The sulfurtransferase TusA poses a mixed chemical problem. At the site considered here, nonpolar side chains from helices and a loop lie close to acidic and basic groups, so a binder must cover greasy surface without stranding charges away from water or a partner.

The target sequence is: MEREIGKPDLEFDARGMKCPMPVIKARKYLDQLKTGQILLILADDPGAKKDFPAFCSQTGHELIASQEENGVFKFYIRKR

The binder, a nanobody, starts as: QVQLVESGGGLVQPGGSLRLSCAASGRTSEDYTTNWVRQPPGKGLEWVSGILEDDVFTTYADSVEGRFTIIRDNDKKMVYLQMTSLKTEDTAVYYCAKGKSFYYPDSYDYEGQGTQVTVSS

Predicted complex (target, then binder):
């Protein structure tokens, strides 16, 4: 049973970007957000599946959910 | 133009430790990564670890996570790979490489000549 995911406060489309560029730009978007707000990232580089968990672990931002459909990965990150 | 020189390889027993060094000459842009890749005997290149040029963001292959640490010293223009709990399967030539990506060992713009690490009883 999938858990309900809150609506993102900001969406960043990183499809077509190679790792680590999605993380580099996601950091800049998270800097614009307030604590508790949610950033959704769309990515299609398979490396993003390793990058975003590592990024959240190292920064303290919360990786709320990750999803994969038709080669597109979605990462929901809550600003710490 | 960037030149990379690896050092610190050697023969070590299983369970041992070793620190590899990568000296860089020249500069790259802020979106570059520095990576360690390795080539085990008779096998292809395998990505090991990477670090962003201008940020504190590191990533590791599952096979080395928890055992290896990538460290950057910007003042000395050095990147290190601190290896612990070494296993025989870690035996390889280790290369330092720079490019605009992680994970993809064939995609780097600059590579060193390599340093041999042998883990054997």
């Amino acid at each position: 049973m999938e858990r309900e995911i809150g609506k993102p406060d900001l969406e960043f489309d990183a499809r077509g970007m190679k790792c680590p560029m999605p993380v580099i730009k996601a950091r800049k978007y998270l800097d614009q957000l307030k604590t508790g707000q949610i950033l959704l990232i769309l990515a299609d580089d398979p490396g993003a599946k390793k990058d975003f968990p590592a990024f959240c672990s190292q920064t303290g931002h919360e990786l709320i959910a990750s999803q994969e459909e038709n080669g597109v990965f979605k990462f929901y990150i809550r600003k710490r | 133009q960037v030149q990379l020189v690896e050092s610190g390889g050697g023969l070590v027993q299983p369970g041992g430790s070793l620190r590899l060094s990568c000296a860089a000459s020249g500069r790259t842009s802020e979106d570059y990564t520095t990576n360690w890749v390795r080539q085990p005997p008779g096998k292809g290149l395998e990505w090991v670890s990477g670090i962003l040029e201008d940020d504190v963001f590191t990533t590791y292959a599952d096979s080395v996570e928890g055992r290896f640490t990538i460290i950057r010293d910007n003042d000395k223009k050095m990147v290190y790979l601190q290896m612990t709990s070494l296993k025989t399967e870690d035996t390889a030539v280790y290369y330092c490489a720079k490019g605009k990506s992680f994970y993809y060992p064939d995609s780097y713009d600059y590579e060193g000549q390599g340093t041999q690490v042998t883990v054997s009883s």

All structures and binding effects here are computed estimates that still await experimental confirmation. Each mutant is compared with the parent sequence, meaning the best design so far. Residues are numbered sequentially along each chain, without an antibody scheme.

## Mutant S101G

Grafting S101G onto the parent sequence is predicted to loosen its grip on the target. Binder Ser101, in the third binding loop (CDR3), only grazes target Lys18, Cys19 and Pro20, yet the mutant cannot be placed reliably. Such faint contacts explain little, though glycine may make the loop too flexible. Serine stays.

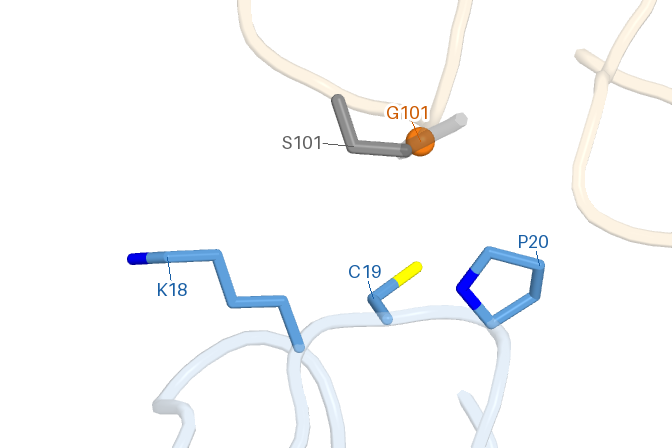
S101G beside target Lys18, Cys19 and Pro20, with the old side chain gray, the new residue orange and the target's residues blue. These views use one predicted model apiece and draw its polar contacts as dashes; the text goes by what most predictions agree on, which may be fewer bonds.

## Mutant F102P/Y104G

Modeling suggests that, with F102P and Y104G, the binder loses much of its affinity. Binder Phe102 rests against target Pro20 and forms a backbone-to-backbone hydrogen bond with Cys19, while binder Tyr104 covers and hydrogen-bonds to target Asp45. The mutant has no dependable pose and is dropped, though this pair alone cannot apportion the loss.

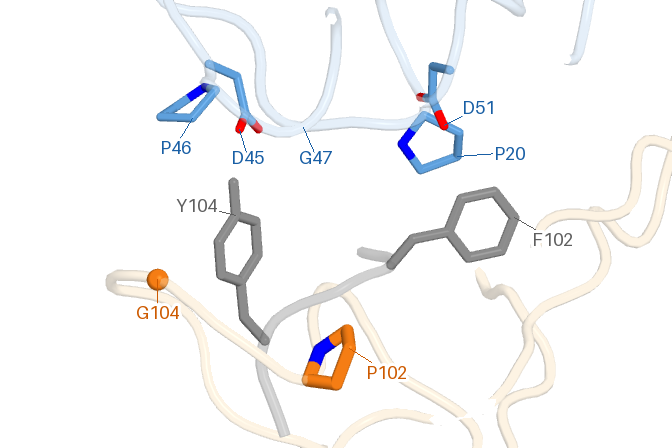
F102P and Y104G laid onto the parent's pose, near target Pro20, Asp45 and Asp51.

## Mutant F57Q/F102R

The predicted outcome of F57Q with F102R is a large loss of binding. Binder Phe57, in the CDR2 region, lies against a helical surface formed by target Val23, Asp51, Ala54, Phe55 and Gln58. Both substitutions replace a packed ring with a flexible polar chain, and no convincing complex remains. Either could be responsible, and neither is kept.

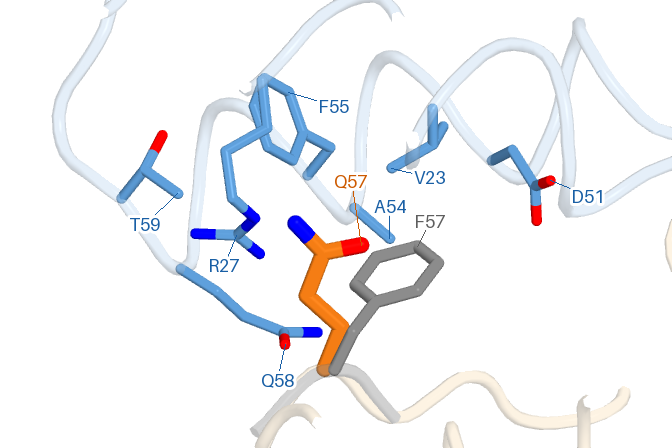
F57Q laid onto the parent's pose, near target Val23, Ala54, Phe55 and Gln58.

## Mutant F57R

The F57R mutant is computed to engage the target far less strongly than the parent sequence does. Replacing this ring alone is enough to leave the binding mode uncertain. Although target Asp51 offers a possible charge partner, burying arginine against target Val23, Ala54 and Phe55 probably costs too much. Phenylalanine stays.

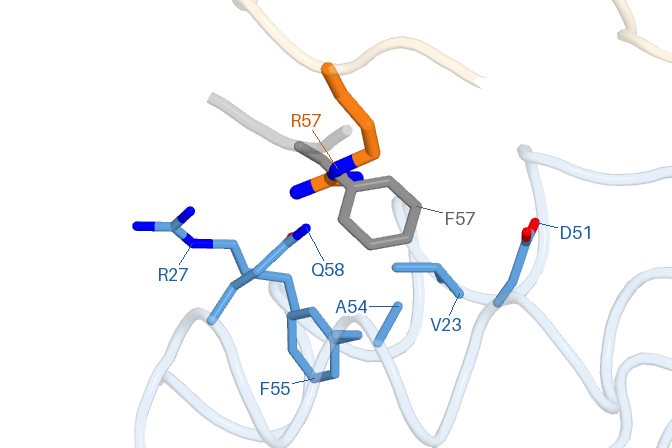
F57R among target Val23, Asp51, Ala54 and Phe55.

## Mutant Y104S

Y104S, within CDR3, has a roughly neutral influence on predicted binding. The tyrosine's hydrogen bond and packing with target Asp45 disappear, and serine finds no lasting contact in their place. Those interactions seem to yield little net benefit, perhaps because water serves the aspartate equally well. Without a gain, the parent sequence stands.

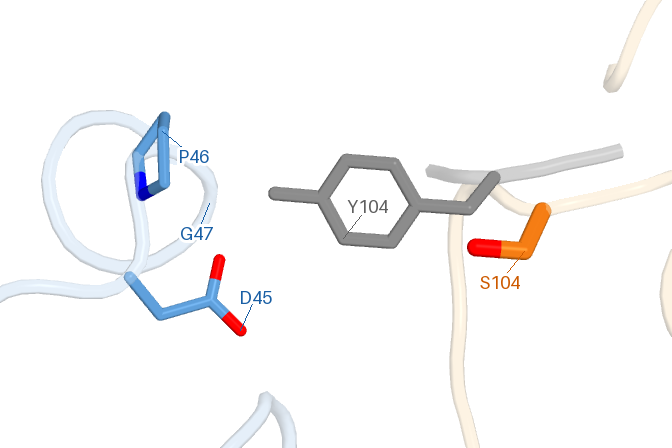
Y104S beside target Asp45, Pro46 and Gly47.

## Mutant F102L/Y104G

The F102L/Y104G mutant looks, in the model, like a far worse binder than the parent sequence. It gives up the rings that meet target Pro20 and Asp45, and its placement becomes unreliable. Keeping binder position 102 hydrophobic is evidently not enough when glycine occupies 104. The pair is discarded.

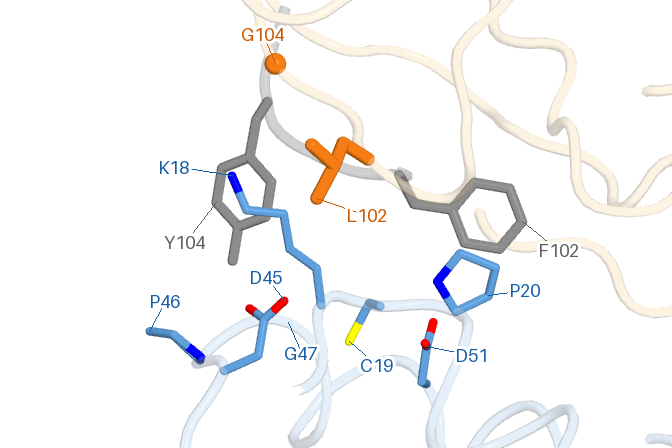
F102L and Y104G laid onto the parent's pose, near target Cys19, Pro20 and Asp45.

## Mutant Y103L

Introducing Y103L is expected to loosen the binder's grip greatly. Binder Tyr103 fits against target Cys19, Gly47, Lys50 and Asp51, and hydrogen-bonds to that aspartate. Leucine gives no trustworthy pose, plausibly because it lacks the reach, flat face and hydroxyl that suit this partly polar niche. Tyrosine is retained.

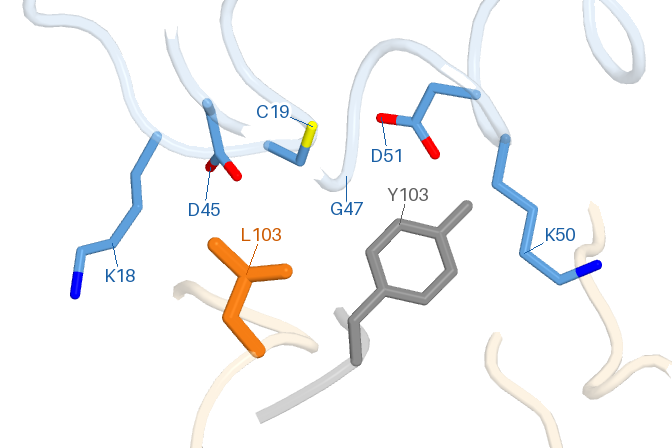
Y103L laid onto the parent's pose, near target Cys19, Gly47, Lys50 and Asp51.

## Mutant F57N

Modeling suggests that the binder loses affinity upon F57N. The mutant's pose is uncertain, but a short polar amide is unlikely to replace the ring's packing against target Val23, Ala54 and Phe55. Asparagine is also rejected, although it costs less than arginine, perhaps because it brings no charge to bury.

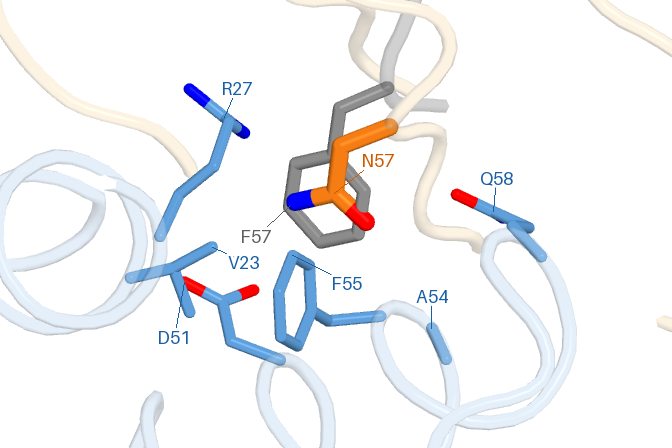
F57N among target Val23, Ala54, Phe55 and Gln58.

## Mutant K100R/F102L

The computed outcome of K100R with F102L is a loss of binding. Binder Lys100 merely brushes target Cys19 and Pro20, the same residues that binder Phe102 holds closely. The mutant lacks a well-defined complex and is set aside. Its loss is milder than that of F102L/Y104G, but the leucine's own share remains unknown.

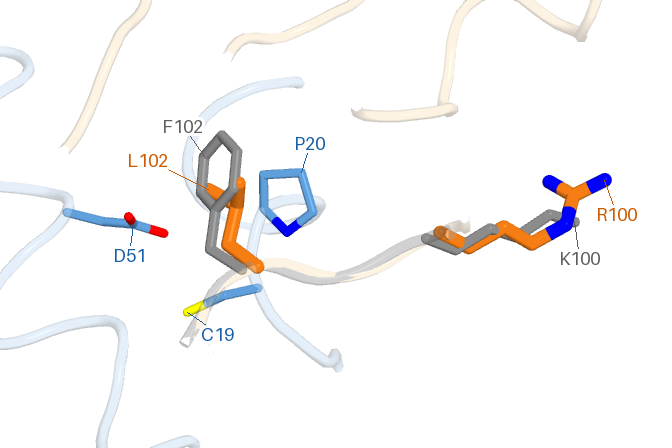
K100R and F102L near target Cys19, Pro20 and Asp51.

## Mutant F57K/F102Y

The F57K/F102Y mutant is predicted to engage the target much less strongly than the parent sequence. Lysine brings a charge to the patch around target Val23, while tyrosine adds a hydroxyl to the ring that meets target Pro20. No reliable pose results, and neither substitution is kept. The similar fate of F57R casts suspicion on lysine without clearing tyrosine.

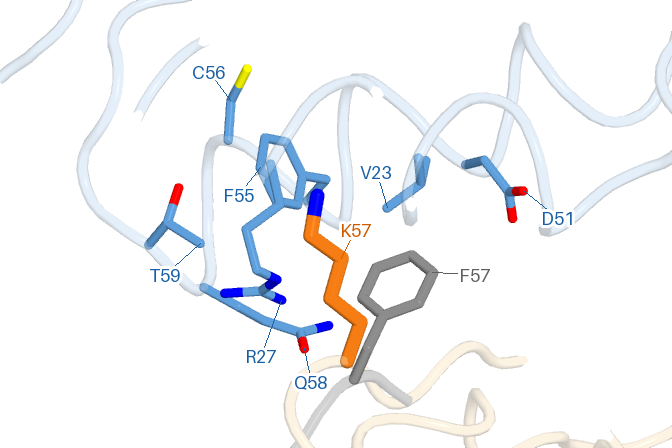
F57K laid onto the parent's pose, near target Val23, Asp51, Phe55 and Gln58.

## Mutant Y103M

Y103M, within CDR3, strongly disfavors binding in the model. Methionine is more adaptable than leucine, yet it too leaves the binder without a settled position and is rejected. Hydrophobic bulk alone appears insufficient between target Cys19 and Asp51, although neither mutant separates the value of the ring from that of its hydrogen bond.

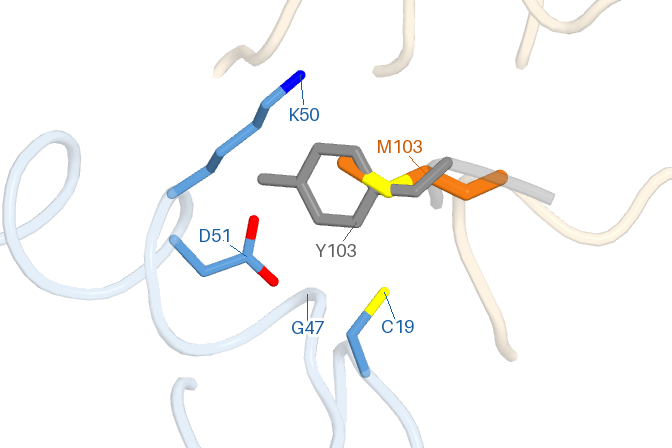
Y103M among target Cys19, Gly47, Lys50 and Asp51.

## Mutant Y104G

By prediction, Y104G looks like a far worse binder than the parent sequence. No credible pose remains, and tyrosine stays. Losing contact with target Asp45 cannot explain this, since serine loses it harmlessly. More likely, glycine's backbone freedom unsettles the loop that presents binder Phe102 and Tyr103. This substitution could suffice to explain both earlier double mutants containing it.

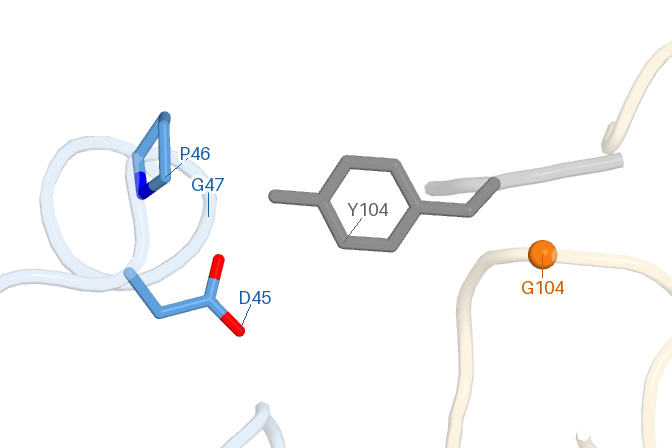
Y104G beside target Asp45, Pro46 and Gly47.

## Mutant T59V

Grafting T59V onto the parent sequence improves its predicted grip. Binder Thr59 lightly touches target Lys50, whereas valine skims target Asp51 and Ala54. These marginal contacts do not account for the gain, though exchanging a hydroxyl for a methyl may make the position easier to shield from water. T59V joins the parent sequence.

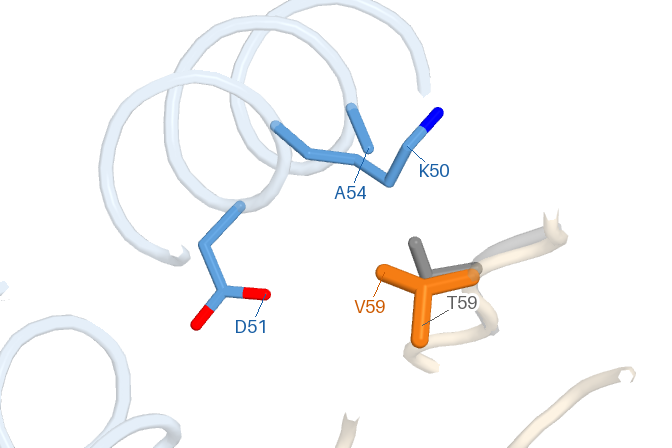
T59V near target Lys50, Asp51 and Ala54.

## Mutant E30D

Modeling suggests that the binder gains affinity upon E30D. Neither acid makes a persistent target contact from this CDR1 position, but nearby binder Tyr32 now settles against target Pro20, Met21 and Ile24. The benefit therefore seems indirect, with the shorter side chain perhaps favoring a loop shape that brings the ring onto nonpolar surface. E30D is carried forward.

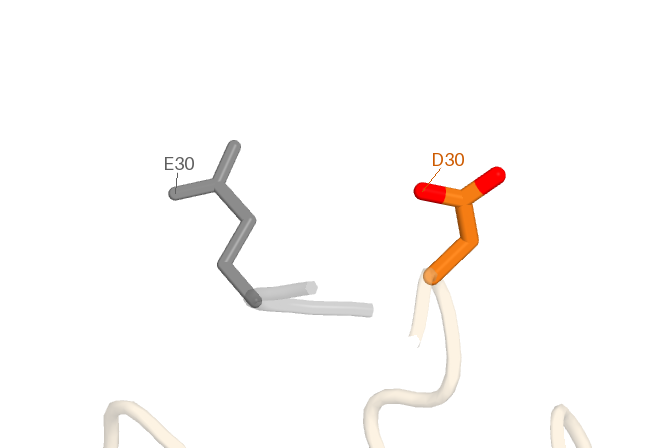
E30D with the old binder laid onto the new pose and no target residue close enough to draw.

## Mutant Y32F/D55F

The expected outcome of Y32F with D55F is a gain in binding. Binder Phe32 keeps the tyrosine's contacts with target Pro20, Met21 and Ile24. At binder position 55, a salt bridge to target Arg27 gives way to packing against Ile24 and Arg27, and binder Thr58 gains another hydrogen bond to target Gln58. Wider nonpolar coverage may outweigh the lost ion pair, but neither substitution can be credited alone. Both enter the parent sequence.

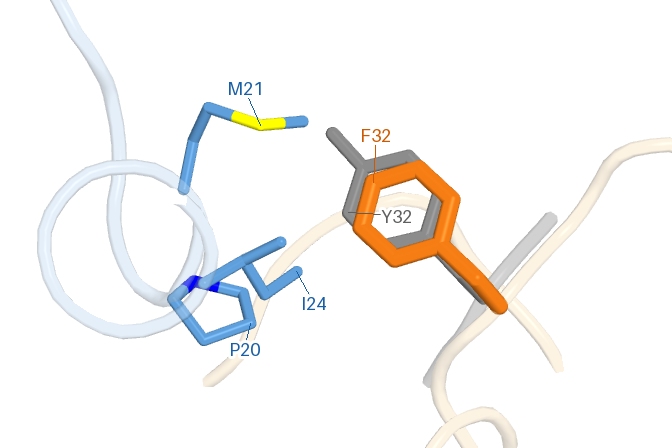
Y32F against target Pro20, Met21 and Ile24.

## Mutant F102P

The F102P mutant is computed to engage the target far less strongly than the updated parent sequence. Proline has neither a backbone NH to donate nor an aromatic face, so it probably compromises both the hydrogen bond with target Cys19 and the packing on Pro20. The mutant cannot be positioned with confidence, and phenylalanine stays.

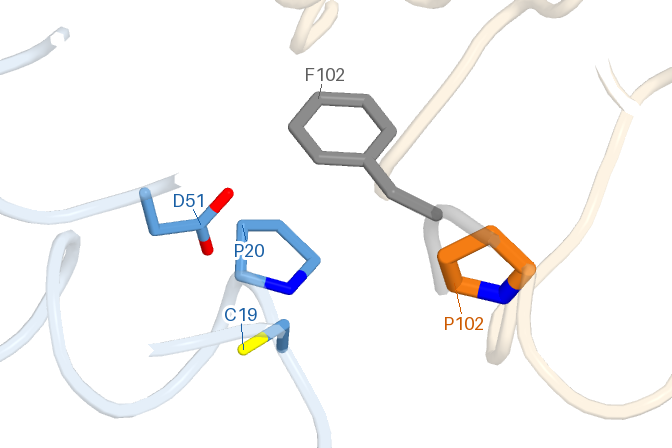
F102P laid onto the parent's pose, near target Cys19, Pro20 and Asp51.

## What the site asks of a binder

The best design of the series carries E30D, Y32F, D55F and T59V. It is predicted to bind far better than the start, with a confidently modelled interface.

Its sequence is: QVQLVESGGGLVQPGGSLRLSCAASGRTSDDFTTNWVRQPPGKGLEWVSGILEDFVFTVYADSVEGRFTIIRDNDKKMVYLQMTSLKTEDTAVYYCAKGKSFYYPDSYDYEGQGTQVTVSS

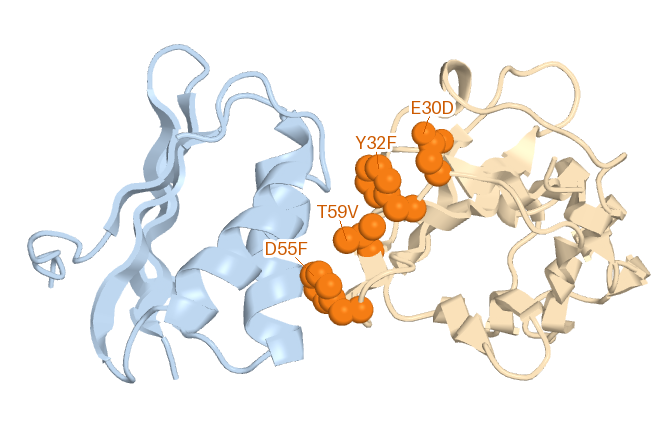
The whole final complex, with the target pale blue, the binder pale orange and side chains that differ from the start as orange spheres.

The predictions favor an aromatic core in the binder: Phe57 on the helical patch around target Val23, Phe102 on target Pro20 with its backbone bonded to Cys19, and Tyr103 reaching target Asp51. They also favor binder Phe32 and Phe55 together around target Ile24, valine at binder position 59 and, apparently indirectly, aspartate at 30. In the final model, polar partners complete the interface, with binder Thr58 bonding to target Gln58, and binder Asp62, Glu65 and the Tyr60 backbone engaging target Lys50.

In the binder, the predictions disfavor polar or positively charged residues at 57, proline at 102, nonaromatic replacements at 103, and glycine at 101 or 104. Position 104 accepts serine as readily as tyrosine, which suggests that its support of the loop matters more than its contacts.